# Nanobody substitutions against an Adonisia turfae aspartyl protease

The starting design is a nanobody modelled against a strand-rich face of an aspartyl protease from Adonisia turfae. Structures and binding effects here are a prediction model's presumably reasonable guesses, not measurements.

Target: MAKDSTVAVATAPVAATATGVARVPIIQRRGGTPVIAVNFNGRRYPMILDTGASHTHITRAMANDLGINVVGQASVATASNSRAVVDVGYVESISVGNITHRNLPVSIGDAVPIGLLGNDVYKNFDVILQVNSVEFRPR

Starting binder: QVQLVESGGGLVQPGGRLRLSCAASGFPFSFADMQWYRQSPGTERELVAAIEALGDETDYGDSVKGRFTISRDNAKTTVYLEMNSLKPEDTATYYCSAEVFNKNYWGRGTQVTVSS

Numbering runs sequentially along each chain. The binder's CDR1 lies across the target's His55, Val88, Tyr90 and Pro105, CDR2 reaches Ser54, His55 and Arg83, and CDR3 meets Val71 and Gly72. Each variant is made from, and compared with, the best design so far, the incumbent.

## P28F and N104Q

The binder's Pro28 (CDR1) rests on the target's Val88, Tyr90 and Pro105, while its Asn104 (CDR3) has no steady partner. Is this variant predicted to retain less affinity than the starting design?

Yes, it retains less, and no reliable pose emerges. Losing proline's rigidity may matter, but neither substitution is isolated.

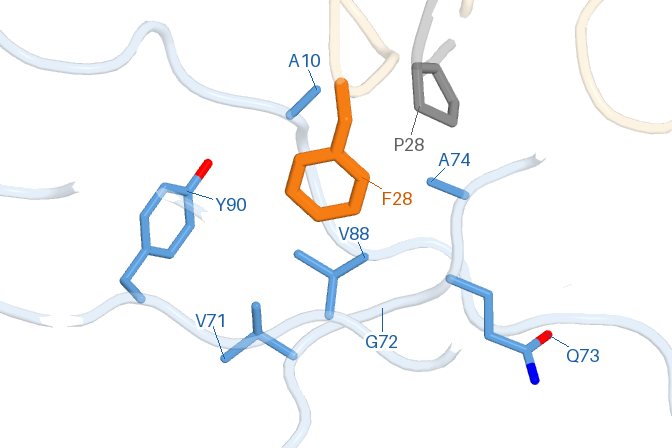
P28F near the target's Val88 and Tyr90, with the old side chain gray, the new one orange and target residues blue. Only one of the repeated predictions is pictured each time, with dashes for its possible hydrogen bonds; a bond that most other predictions lack is treated as absent in the text.

## L54I

The binder's Leu54 (CDR2) touches the target's Ser54 and His55. Does L54I weaken the modelled interaction?

No, it is essentially unaffected, and leucine stays. Isoleucine keeps both partners and adds Val76 and Ala77, so similarly sized aliphatic side chains seem interchangeable here.

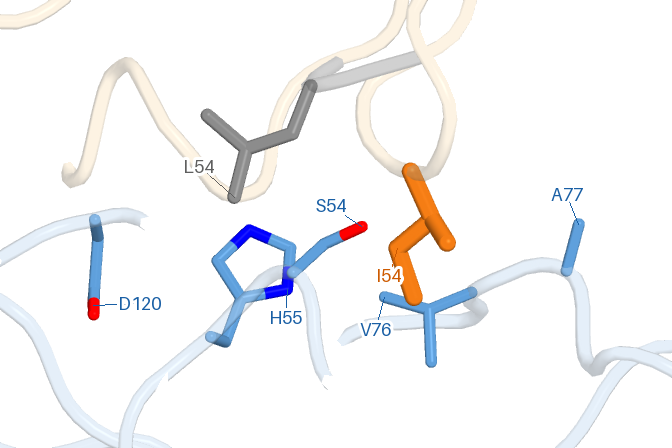
L54I with the target's Ser54, His55, Val76 and Ala77.

## F31W and D33E

In CDR1, the binder's Phe31 sits among the target's His55, Ala74, Val86, Val88 and Pro105 to Ser107, and its Asp33 forms a salt bridge with Arg83. Do these substitutions disrupt the predicted association?

No, association is promoted, and both are carried forward. Trp31 keeps all those partners but Val86, while Glu33 has no steady contact. The pose shifts: the binder's Ser30 gains a hydrogen bond to His55, and its Phe27 and Pro28 leave Tyr90. The larger ring may fill the largely nonpolar patch better, though the credit is shared.

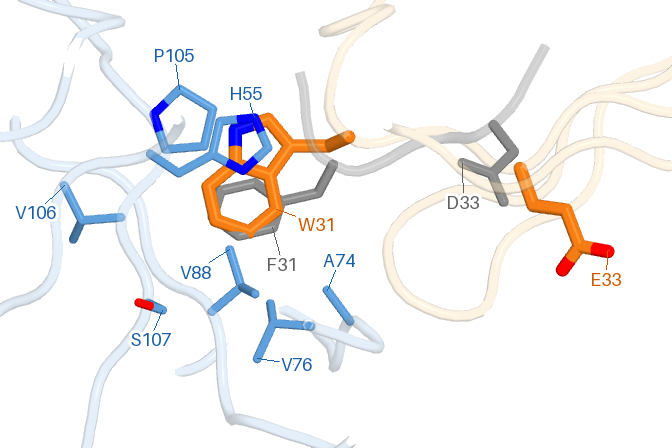
F31W and D33E with the target's His55, Ala74, Val88 and Pro105.

## D56G

The binder's Asp56 (CDR2) now forms a salt bridge with the target's Arg83. Is the D56G variant expected to retain less affinity than the incumbent?

Yes, it retains less. Glycine makes no steady contact, and the lost charge pair is the likely cost.

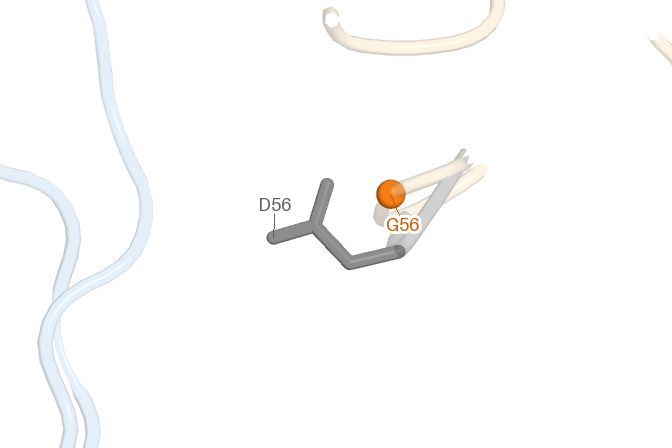
D56G, with the old binder laid onto the new pose and no target residue close enough to draw.

## S30A

The binder's Ser30 (CDR1) hydrogen-bonds to the target's His55 through both backbone and side chain. Does S30A weaken the computed interaction?

Yes, greatly, and the binder finds no dependable placement. Alanine lacks only the hydroxyl, suggesting that this group helps anchor the loop.

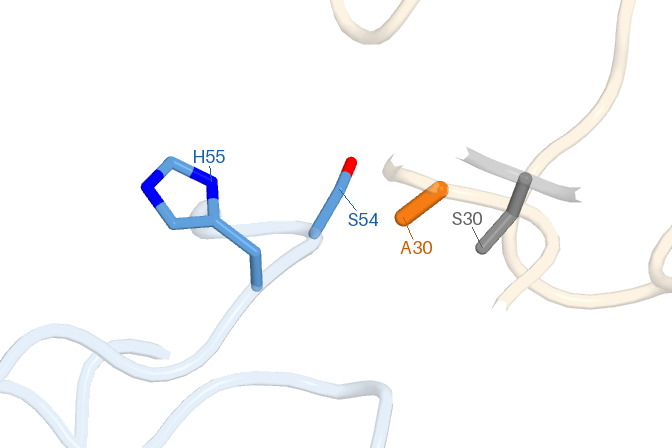
S30A beside the target's Ser54 and His55.

## F101W and N102D

In CDR3, the binder's Phe101 lies against the target's Val88, Tyr90 and Pro105, and its Asn102 hydrogen-bonds to the Gln73 backbone. Does this pair disrupt the modelled association?

Yes, severely, leaving the pose uncertain. Tryptophan may be too bulky, or aspartate may fail because its side chain cannot donate a hydrogen bond.

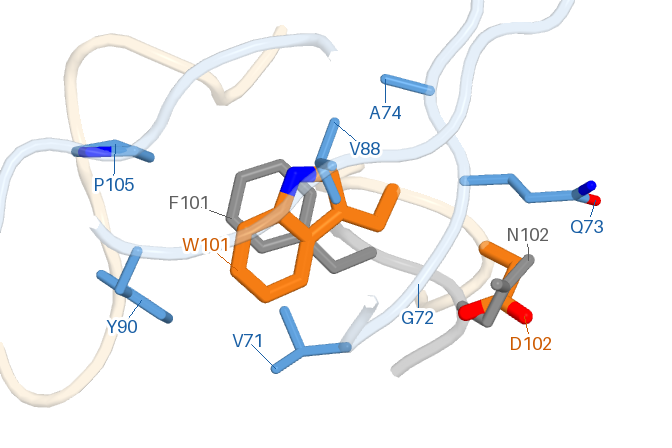
F101W and N102D near the target's Gln73, Val88, Tyr90 and Pro105.

## P28F and F101Y

The binder's Pro28 now touches only the target's Pro105, which its Phe101 also contacts along with Val88 and Tyr90. Is this variant predicted to retain less affinity?

Yes, far less, with no settled pose. Two aromatic rings might crowd Pro105, or the added hydroxyl might suit the nonpolar surface poorly.

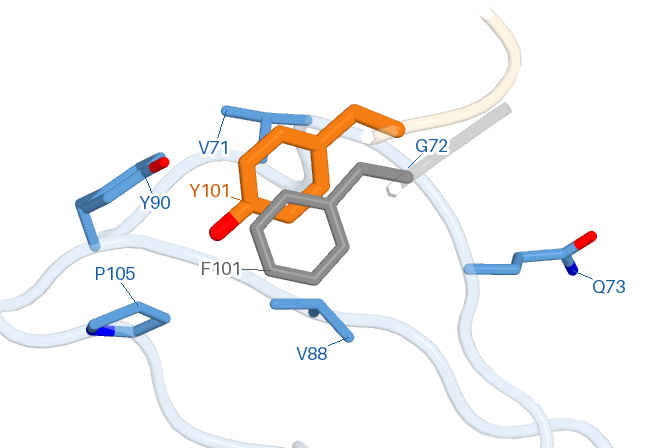
F101Y laid onto the earlier pose, near the target's Val88, Tyr90 and Pro105.

## N102Y

The binder's Asn102 makes its hydrogen bond to the backbone of the target's Gln73. Does N102Y weaken the predicted interaction?

Yes, sharply, and no trustworthy pose results. A long aromatic side chain probably cannot reproduce the small amide's bond to the strand.

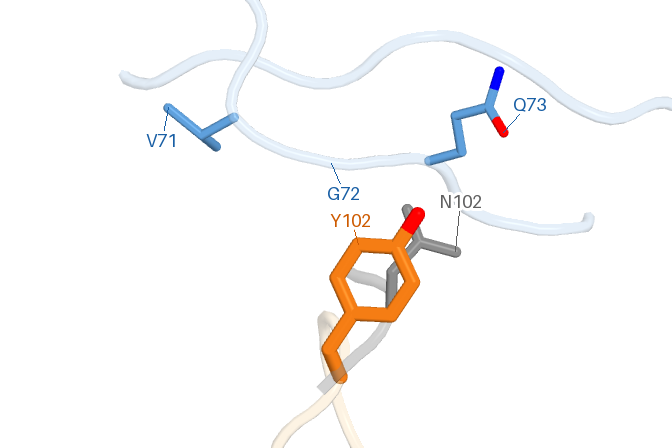
N102Y beside the target's Val71, Gly72 and Gln73.

## E52V

The binder's Glu52 (CDR2) leans on the target's Arg83 and forms a salt bridge with it. Does E52V disrupt the computed association?

No, association is promoted, and this variant becomes the incumbent. Valine touches Ser75, Val76 and Arg83. As the pose shifts, the binder's Glu33 takes up the salt bridge and hydrogen-bonds to Ser75, while its Ala53 pairs backbone to backbone with Ser75. A compact, uncharged residue apparently lets CDR2 settle against the strand.

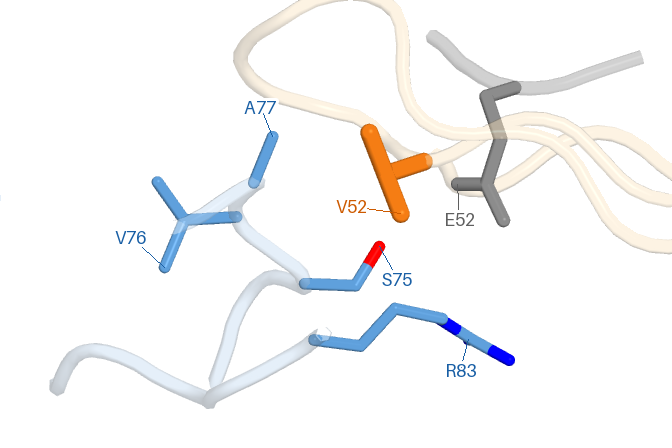
E52V with the target's Ser75, Val76, Ala77 and Arg83.

## P28S and D56Y

The binder's Pro28 rests on the target's Pro105, and its Asp56 now only grazes Ala77. Is this variant expected to retain less affinity than the incumbent?

Yes, much less. Ser28 just brushes Tyr90 and Pro105, and Tyr56 finds no steady partner. The pose moves, breaking the binder's hydrogen bonds from Ser30 to His55 and from Glu33 to Ser75. A looser CDR1 could be responsible, but so could the tyrosine.

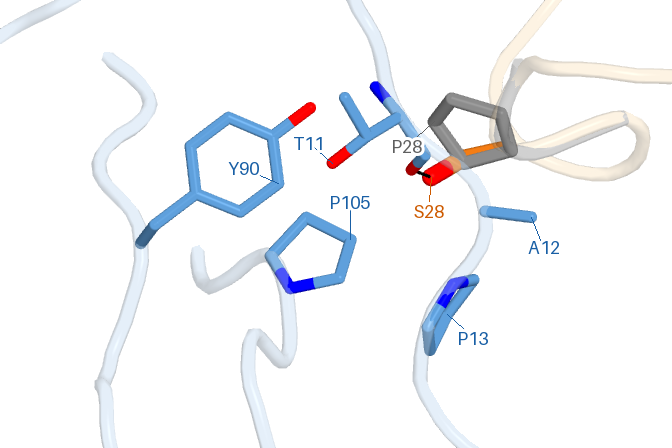
P28S near the target's Tyr90 and Pro105, with the old binder laid onto the new pose.

## E57D and F101L

The binder's Glu57 (CDR2) touches the target's Ala77 and Asn81, and its Phe101 now spans Val71, Gly72, Val88, Tyr90 and Pro105. Do these substitutions weaken the modelled interaction?

Yes, greatly, and the placement becomes unreliable. Leucine may cover the broad patch poorly, although the shorter acid could contribute.

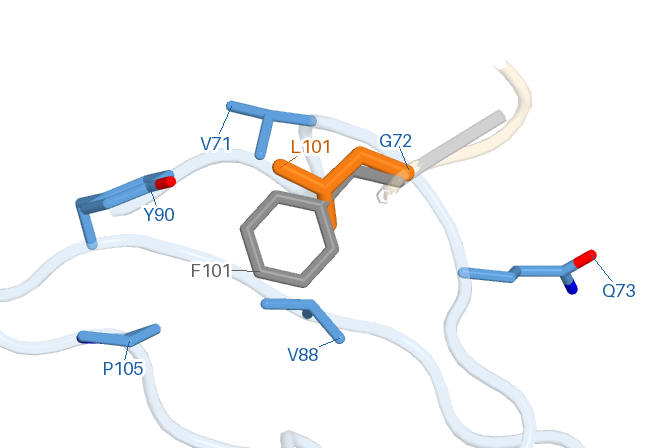
F101L near the target's Val71, Val88, Tyr90 and Pro105.

## V52I and F101G

The binder's Val52 fits against the target's Ser75, Val76 and Arg83, while its Phe101 covers the patch around Val88. Does this pair disrupt the predicted association?

Yes, severely, with no credible pose. Removing a whole ring seems likelier to matter than adding one carbon, but the effects are not separated.

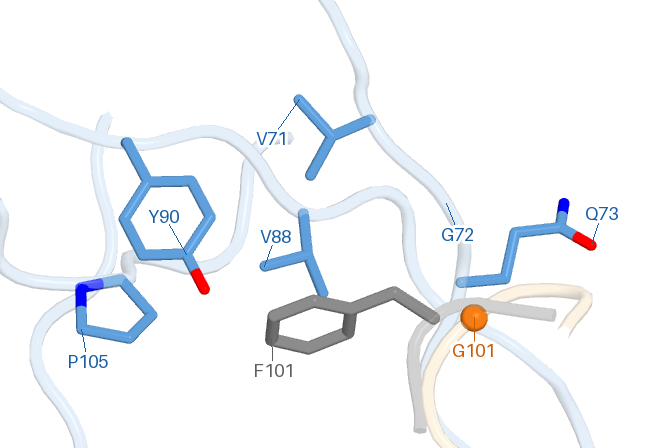
F101G laid onto the earlier pose, near the target's Val71, Val88 and Tyr90.

## W31Q

The binder's Trp31 nestles among the target's His55, Ala74, Val88 and Pro105 to Ser107. Is the W31Q variant predicted to retain less affinity?

Yes, far less, and its pose is unresolved. A flexible polar side chain probably cannot replace the broad aromatic surface.

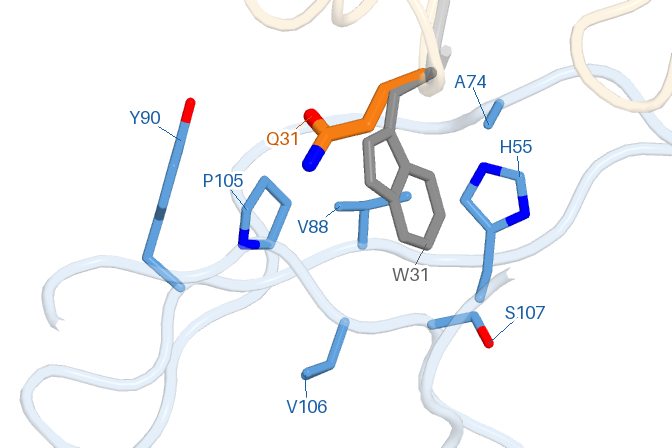
W31Q laid onto the earlier pose, among the target's His55, Ala74, Val88 and Pro105.

## G55L

The binder's Gly55 (CDR2) lightly contacts the target's Ala77. Does G55L weaken the computed interaction?

Yes, greatly. Leucine presses against Ala77, but the binder's Glu33, Val52 and Ala53 each lose a contact with Ser75. The added bulk likely pries the loop off the strand.

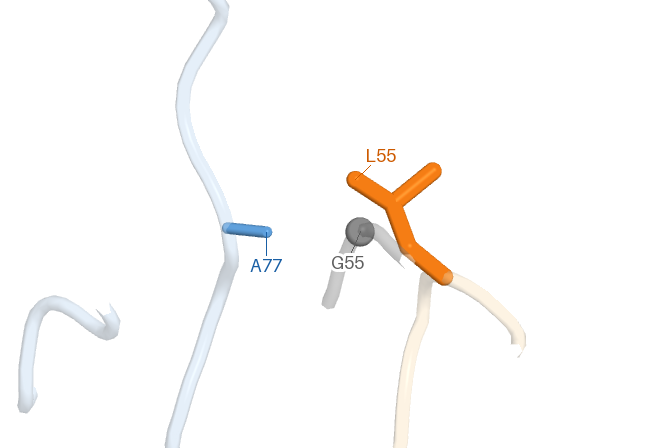
G55L beside the target's Ala77.

## P28R and S30R

The binder's Pro28 contacts the target's Pro105, and its Ser30 hydrogen-bonds to His55. Do two arginines disrupt the modelled association?

Yes, severely, and no convincing pose remains. The lost serine hydroxyl could explain this, as with S30A, though added bulk and charge may contribute.

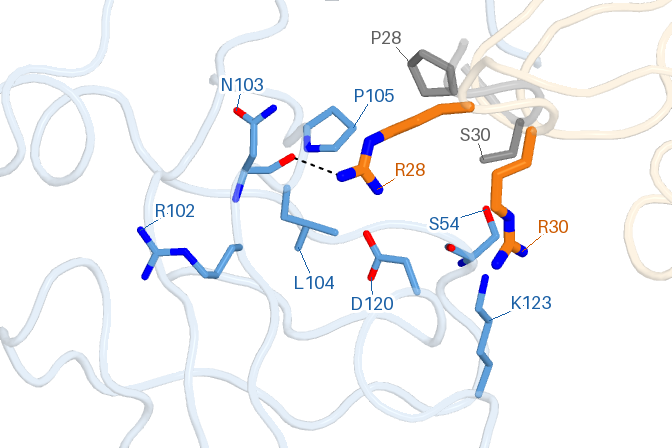
P28R and S30R near the target's Ser54, Arg102, Pro105 and Lys123.

## E57V and N104R

The binder's Glu57 lies against the target's Ala77 and Asn81, while its Asn104 has no steady partner. Is this variant expected to retain less affinity than the incumbent?

No, it holds more, and both substitutions are kept. Val57 preserves those contacts and adds Ser82, perhaps suiting these uncharged neighbors better than an acid. Arg104 makes no steady contact, so any contribution from it is unexplained.

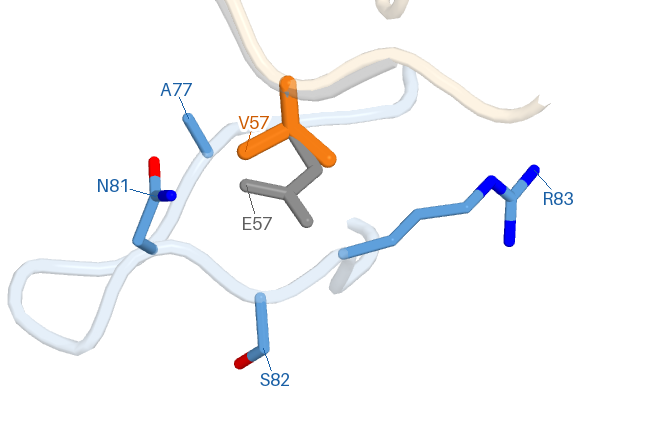
E57V with the target's Ala77, Asn81, Ser82 and Arg83.

## L54F

The binder's Leu54 now touches the target's His55 and Val76, and its backbone hydrogen-bonds to those of Ser75 and Ala77. Does L54F weaken the predicted interaction?

Yes, sharply. Phenylalanine contacts the target's Ser54, His55 and Val76 but loses the backbone pairing. Hydrogen bonds from the binder's Ser30 side chain and Glu33 also disappear. Isoleucine was tolerated earlier, so the ring is probably too large.

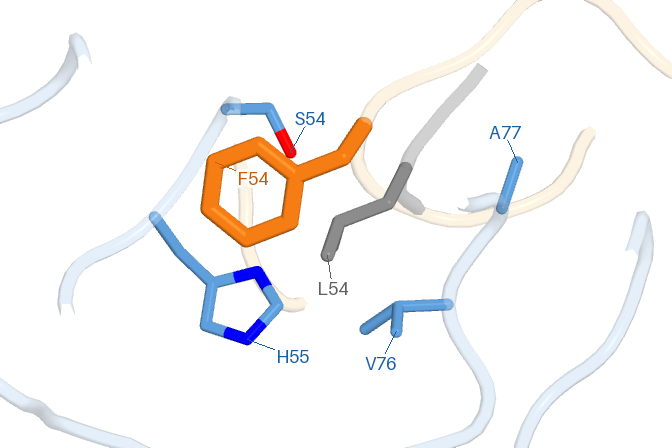
L54F near the target's His55, Val76 and Ala77, with the old binder laid onto the new pose.

## W31F and E33D

The binder's Trp31 occupies the patch between the target's His55 and Val88, while its Glu33 engages Ser75 and Arg83. Does restoring the starting residues disrupt the computed association?

Yes, severely. Phe31 adds Val76 and Val86, and Asp33 keeps the salt bridge but loses Ser75. In the shifted pose, the binder's Ser30 side chain releases His55, and its Val52 leaves Ser75 and Val76. The larger pair may hold both loops in register.

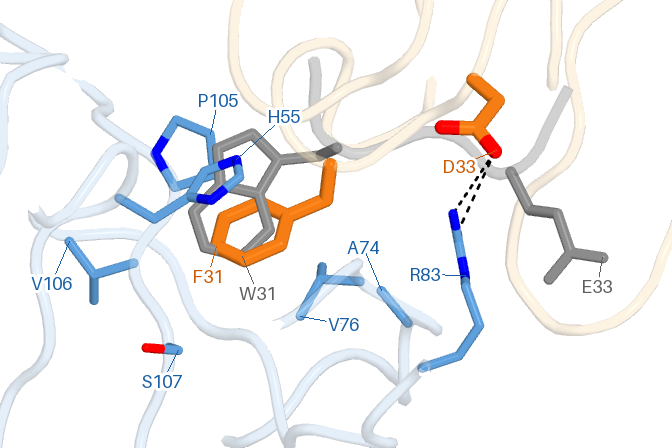
W31F and E33D with the target's His55, Val76, Arg83 and Pro105.

## What the target wants

The best design overall carries F31W, D33E, E52V, E57V and N104R. It is predicted to bind far better than the start, with a confidently modelled interface.

Final binder: QVQLVESGGGLVQPGGRLRLSCAASGFPFSWAEMQWYRQSPGTERELVAAIVALGDVTDYGDSVKGRFTISRDNAKTTVYLEMNSLKPEDTATYYCSAEVFNKRYWGRGTQVTVSS

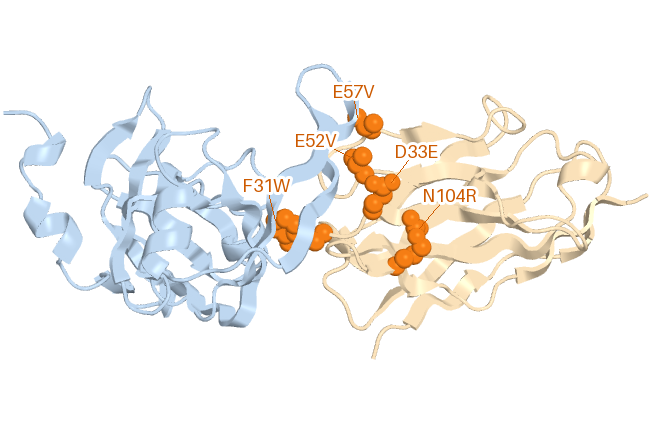
The final complex, with the target pale blue, the binder pale orange and side chains that differ from the start as orange spheres.

The predictions favor two aromatic anchors on the binder: Trp31 between the target's His55 and Val88, and Phe101 across Val71, Val88 and Tyr90. Around them, the binder's Ser30 offers a hydroxyl to His55, its Asn102 an amide to the Gln73 backbone, and its Glu33 a long acid to Ser75 and Arg83. In CDR2, they favor compact nonpolar residues, Val52, Leu54 and Val57, with the backbone at 53 and 54 pairing along the target's Ser75 to Ala77.

The predictions argue against bulk at binder positions 54, 55 and 102, glutamine at 31, and loss of the hydroxyl at 30. Every variant replacing Pro28 or Phe101 also fares worse, though always with a second substitution. Extra contacts at one position do not appear to repay the loss of the surrounding hydrogen bonds.